A lone leucine set among aspartates marked the binding site on the target, a DUF177 domain-containing protein from Campylobacterota. The binder was a nanobody (VHH). All structures and outcomes described here were predicted computationally, and none was measured.

Target sequence: MKIAFDKVGSTAKPIELSSEGITLEGTLKKSGYHQVTLDAHMSGSIELDCDRCGDTYNYDVDNELQLRLSDIVSEDKDDLDIIEFLDGEIDLSYILQSEINTFKNAYNYCSKCVDSDEDFEVEY

Starting nanobody: QVQLQESGGGLVQSGGSLRLSCAASRNLRDFLPIGWYRQAPGNQRELVASITINGATRYVDSVKGRFTISRDIAENTVYLQMNSLNPEDTAVYYCKGLLARLLRRRDYWGKGTQVTVSS

Folding the sequences together gives this model.
């Protein structure tokens, strides 16, 4: 699902899409010079693999997602909530799928591995 | 902007207890893990405890059974309850959170709070 930046005005535009059991629901609204705000909620259930034992388990997603979308290069390269779409189209399917992949690549333990006394890995 | 602010450090006698707090400027659910690191003089920072996205906790072996990490989502605050402290726990304790968006990742660190355990 793609929406052109210049089709988003100052009136909140409702959006809803789903992928892999997760629903992204919220609004797009023009919020400044070359800027659109996505104000949305992610909900549903996703299968994750335990990083300890490898078993699959379900994780319930209930997260707010607020992003500033830009069709020009942002001066603030360190702000992870700024997303650039330099071809002038907001790709909502890309946003949803990329957030799902972020959960899958997180460090995940299932409930039985949470209380284990087994080896603890340290990242530096 | 993302800010993490620690508090609750201080001087305590061996065997004593302290509770550290880390106040976050945004929803704790936005951090994939968030947790505590410590650094004693002349040493590298080491992980002490963390909470993952689904609420799972992890501890370094030297603190298991003595330290407890917890979070209060409504107050955007992470806690470290430290019991049975010994002088080897003396360090600056840092709150650290990993924020990820669209497969991009950024670590955020607090300024640290000093914990000093006297014998």

Residues were numbered sequentially along each chain, without an antibody scheme. At the start, Leu99, Arg101, Arg104 and Arg106 of the binder's CDR3 surrounded that leucine, target Leu80. Binder Leu102 and Leu103 lay along a target helix, while Ile53 and Asn54 in CDR2 met target Tyr59.

It seemed that Arg29Gln/Arg105Thr, when placed in the starting design, was favorable to predicted binding. In CDR1, Arg29 had hydrogen-bonded through its backbone to target Asn63, whereas Gln29 only grazed Asp62 and Asn63. In CDR3, Arg105 had bonded to the backbone of target Asn105, whereas Thr105 just brushed Leu80. Binder Leu103 also stopped packing against target Thr102. These losses did not explain the improvement. Both replacements were carried forward.

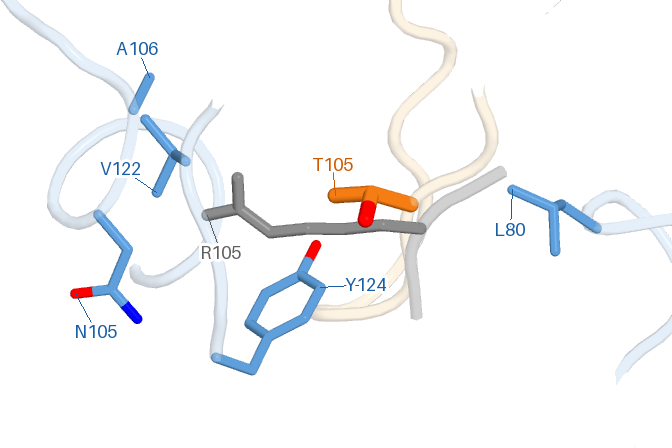
Arg105Thr is shown with the old side chain in gray, the new one in orange and target residues, including Leu80 and Asn105, in blue. Each close-up shows one of several predicted models, with close polar atoms joined by dashes; the description keeps to bonds found in a majority of the models.

Following Arg101Gln/Leu102Tyr in CDR3, the modelled complex was far less stable than with the best design so far. Arg101 had formed salt bridges with target Asp81 and Glu99, and Leu102 had nestled against target Ile83, Tyr94, Ile95, Ser98 and Glu99. The variant could not be placed reliably, but lost charge pairing or crowding by the tyrosine were plausible causes.

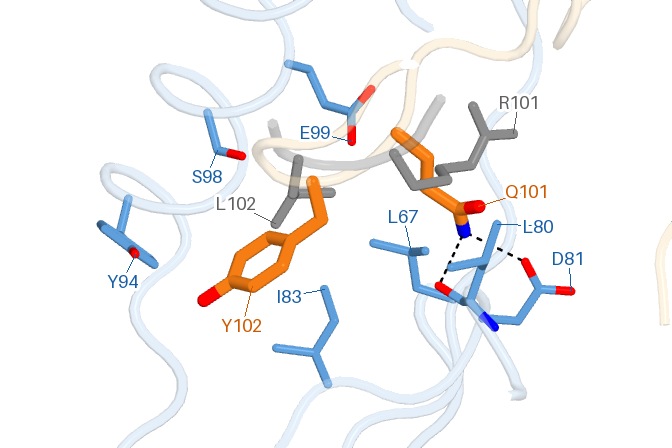
Arg101Gln/Leu102Tyr is shown with target Leu80, Asp81, Ile83, Tyr94 and Glu99.

The likely effect of Leu98Thr/Arg104Leu, also in CDR3, was much weaker predicted binding. Leu98 had made no lasting target contact, while Arg104 had rested on target Leu80 and hydrogen-bonded to its backbone. No dependable pose emerged. A leucine side chain cannot donate that bond, although the threonine might also have altered the loop's shape.

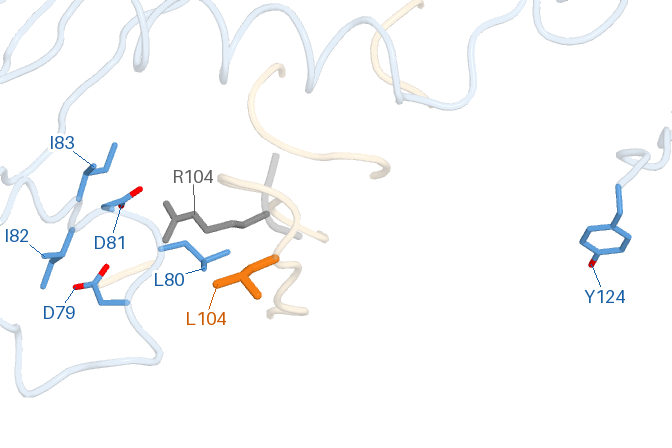
Arg104Leu is shown beside target Asp79, Leu80, Asp81 and Ile82.

All told, the Leu99Asn/Leu103Phe variant was predicted to bind far more weakly. In CDR3, Leu99 had lain against target Leu80, and Leu103 against target Asn101, with its backbone bonded to Thr102. The new contacts were uncertain. Polar asparagine may have covered Leu80 poorly, or phenylalanine may have fitted badly against the helix.

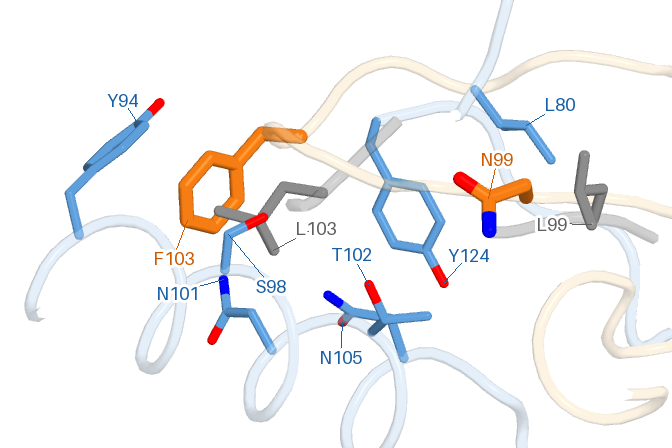
Leu99Asn/Leu103Phe is shown with target Leu80, Asn101 and Thr102.

Relative to the best design so far, Ser50Gln/Leu103Phe was expected to bind worse. Ser50 in CDR2 had no consistent target contact, and the variant's position was unresolved. A second setback with binder Phe103 suggested that leucine better suited the helix at target Asn101, although neither variant isolated that replacement.

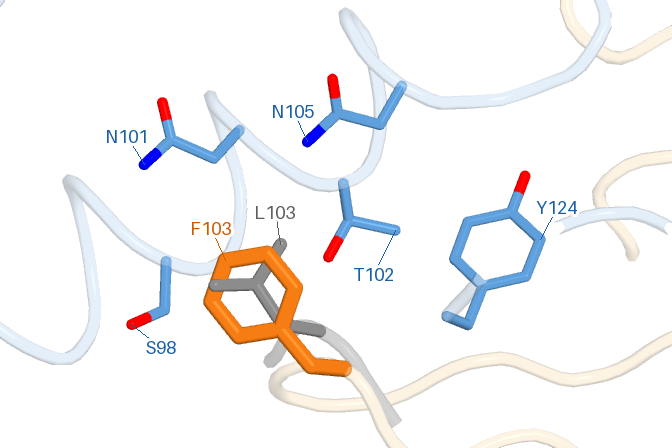
Leu103Phe is shown near target Ser98, Asn101, Thr102 and Asn105.

It seemed that Thr105Ile/Arg106Pro in CDR3 was highly unfavorable to predicted binding. Thr105 had scarcely reached target Leu80, but Arg106 had packed against it and formed a salt bridge with target Asp78. The variant had no trustworthy pose. Proline removes the charge and restricts the backbone, either of which could have disturbed the fit to the acidic loop.

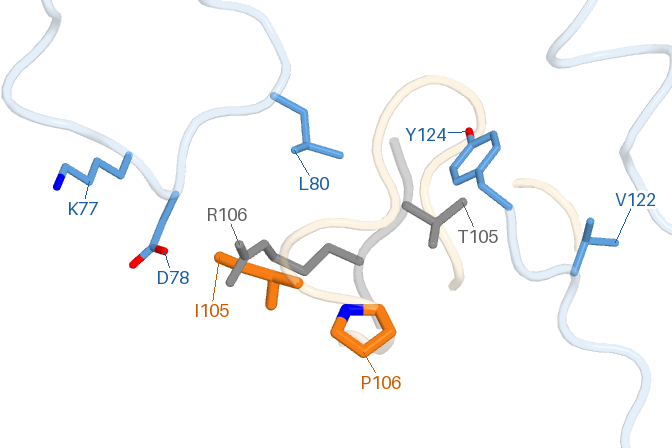
Thr105Ile/Arg106Pro is overlaid on the earlier design's pose, with target Lys77, Asp78 and Leu80.

Following Arg58Val/Arg104Tyr, the computed complex was much less stable. Arg58 in CDR2 had leaned on target Ser116 and Phe120, and Arg104 had engaged the backbone of target Leu80. New contacts could not be assigned. As with leucine at binder position 104, an uncharged side chain may have suited the acidic loop poorly, though the valine's share was unknown.

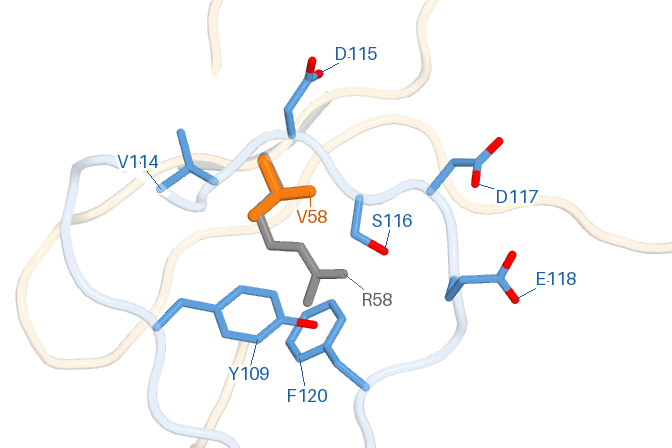
Arg58Val is overlaid on the earlier design's pose, with target Tyr109, Ser116 and Phe120.

The predicted effect of Arg58Leu/Thr105Arg was weaker binding. This variant removed the CDR2 arginine lying against target Ser116 and Phe120 and restored the original CDR3 arginine in place of a threonine near target Leu80. Without a reliable pose, the contacts offered no explanation.

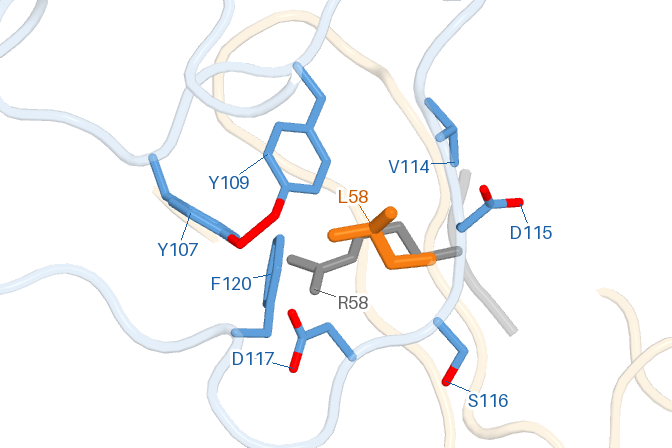
Arg58Leu is shown with target Tyr109, Val114, Ser116 and Phe120.

All told, the Ala56Tyr/Asp107Gly variant bound more weakly in the prediction. Ala56 in CDR2 had only skimmed target Tyr109 and Val114, whereas Tyr56 packed against both, as well as Cys110 and Ser111. Binder Leu98 also gained contact with target Tyr124. Binder position 107 had no steady partner before or after, so the contacts did not account for the decline. Glycine may have loosened CDR3.

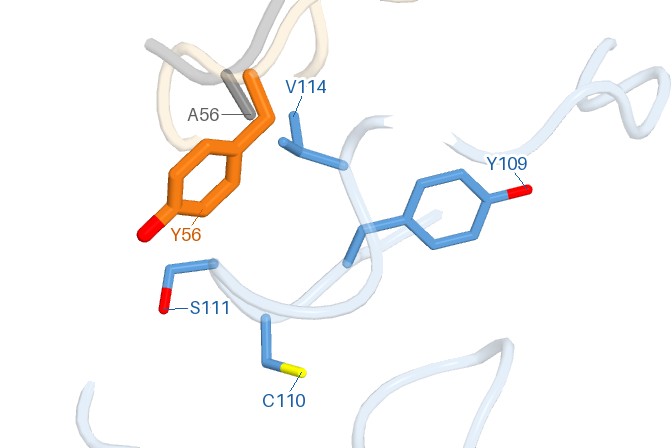
Ala56Tyr is shown with target Tyr109, Cys110, Ser111 and Val114.

Relative to the best design so far, Thr105Gln/Tyr108Asn in CDR3 was computed to bind worse. Gln105 grazed target Leu80 as threonine had, and Asn108 lost the tyrosine's faint contact with target Asp78. Elsewhere, binder Leu102 left target Tyr94, while new packing appeared at target Leu67, Ser98 and Asp117. These mixed changes gave no clear cause.

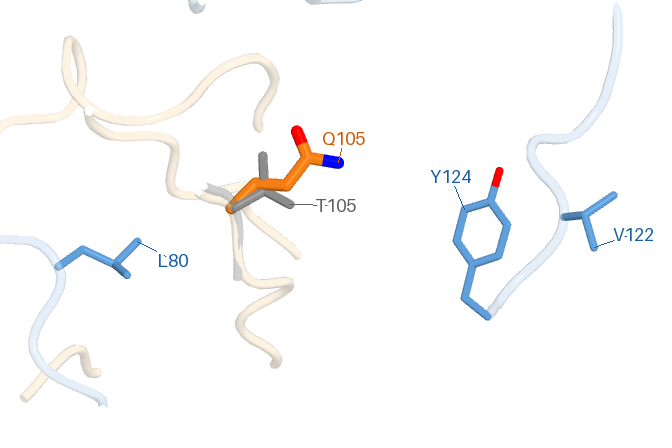
Thr105Gln is shown with target Leu80, Val122 and Tyr124.

It seemed that Ile53Val/Arg101Glu was strongly unfavorable to modelled binding. Ile53 in CDR2 had sat against target Tyr59 and Phe103, and Arg101 in CDR3 had paired with target Asp81 and Glu99. The variant's placement was uncertain. Glutamate would probably be repelled by those carboxylates, and the shorter valine may also have reduced packing.

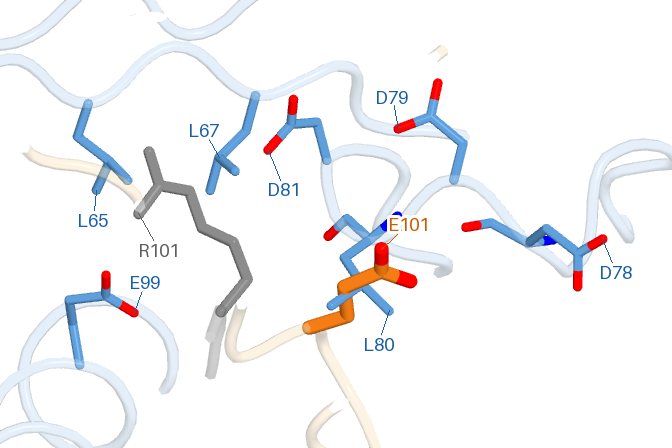
Arg101Glu is overlaid on the earlier design's pose, with target Leu65, Leu80, Asp81 and Glu99.

Following Ile53Phe/Arg58Ala in CDR2, the predicted complex was more stable. Phe53 kept the isoleucine's contacts with target Tyr59 and Phe103 and also reached Leu48, Ala106 and Asn108. Ala58 retained target Phe120 but lost Ser116, and binder Ala56 settled against target Val114. The aromatic ring plausibly filled a largely hydrophobic patch more completely, although its effect was not isolated. Both replacements were kept.

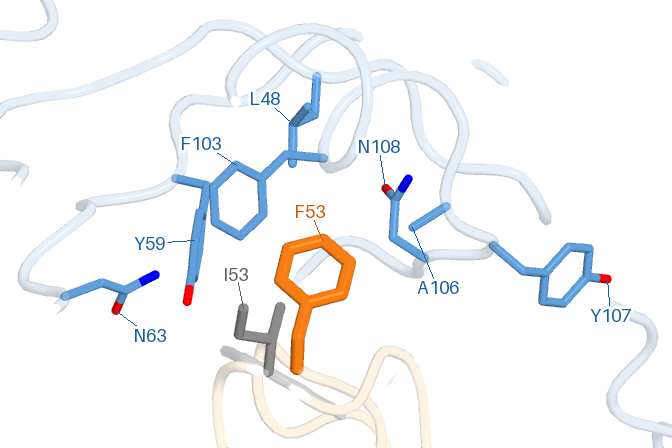
Ile53Phe is shown with target Leu48, Tyr59, Phe103, Ala106 and Asn108.

The likely effect of Leu32Lys/Leu103Phe was weaker computed binding. In CDR1, Leu32 had touched target Ala106, and Lys32 added Thr102 and Phe103. In CDR3, however, the new phenylalanine lost the leucine's packing on target Asn101 and its backbone bond to Thr102. Among other shifts, binder Leu99 left target Leu80. This again suggested a poor fit at binder position 103, though a lysine beside nonpolar residues might also have been costly.

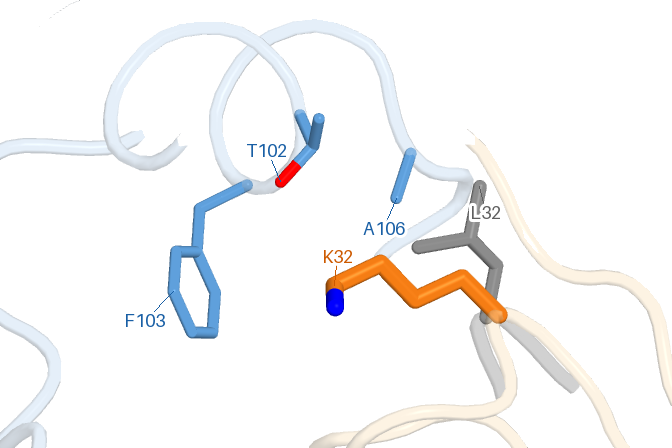
Leu32Lys is shown with target Thr102, Phe103 and Ala106.

All told, the Pro33Asp/Thr52Leu variant was predicted to bind far more strongly. Thr52 in CDR2 had hardly met target Tyr107, whereas Leu52 packed against Asn108 and Tyr109. In CDR1, Pro33 had brushed target Tyr124 and Asp33 made no persistent contact, but Gln29 gained hydrogen bonds to target Asn63 and the Asp62 backbone. Added nonpolar packing, a readjustment of CDR1 without proline, or both could have been responsible. The pair was carried forward.

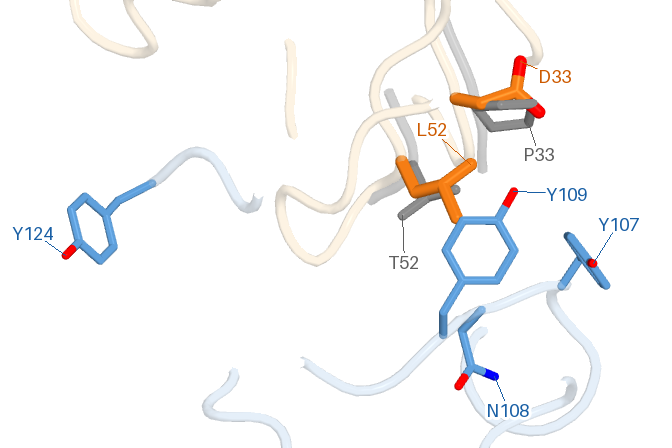
Pro33Asp/Thr52Leu is shown with target Tyr107, Asn108, Tyr109 and Tyr124.

Relative to the best design so far, Ala58Gly/Asp107Glu was expected to bind about the same. Position 58 in CDR2 traded a marginal contact with target Tyr109 for one with Phe120, and neither acid at CDR3 position 107 steadily engaged the target. Binder Arg106 gained a hydrogen bond to the backbone of target Asp78, without evident benefit. Both replacements appeared peripheral, and neither was kept.

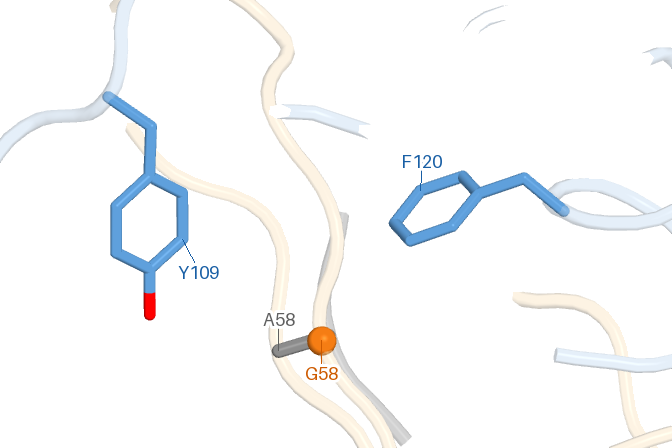
Ala58Gly is shown with target Tyr109 and Phe120.

The best design overall carried Arg29Gln/Pro33Asp/Thr52Leu/Ile53Phe/Arg58Ala/Arg105Thr. It had a confidently modelled interface and was predicted to bind far better than the starting nanobody.

Final nanobody: QVQLQESGGGLVQSGGSLRLSCAASRNLQDFLDIGWYRQAPGNQRELVASILFNGATAYVDSVKGRFTISRDIAENTVYLQMNSLNPEDTAVYYCKGLLARLLRTRDYWGKGTQVTVSS

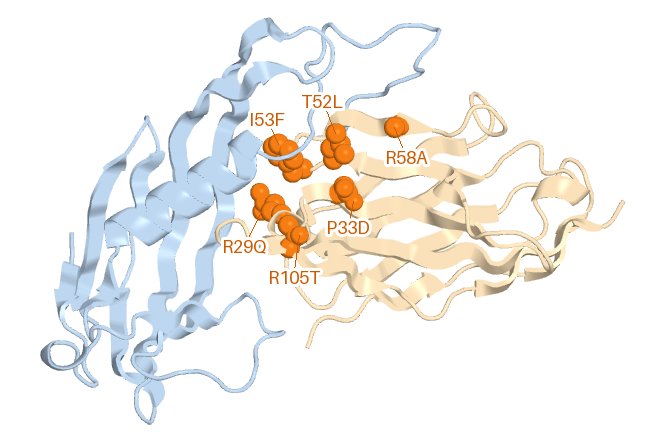
The final complex is shown with the target in pale blue, the binder in pale orange and side chains that differ from the start as orange spheres.

The predictions favored a CDR3 that brought arginines to the target's acidic loop and leucines to the nearby packing surfaces. Binder Arg101 paired with target Asp81 and Glu99, Arg106 paired with target Asp78, and Arg104 bonded to the loop's backbone, while Arg26 in CDR1 added a salt bridge to target Asp81. Binder Leu99 covered target Leu80, and binder Leu102 and Leu103 held the helix through packing and backbone hydrogen bonds. In CDR2, the favored design placed large hydrophobic side chains, Leu52 and Phe53, against the patch around target Tyr59, Phe103 and Tyr109, with hydrogen bonds supplied by the amides of binder Asn54 and, in CDR1, Gln29. A small side chain sufficed at binder position 58.

The predictions disfavored variants that removed the binder's arginines at 101, 104 or 106, made position 99 polar, or put aromatic rings at 102 or 103. Extra contact alone, as with binder Tyr56 or Lys32, did not ensure a gain. Because replacements were always made in pairs, each preference at a single position remained an inference.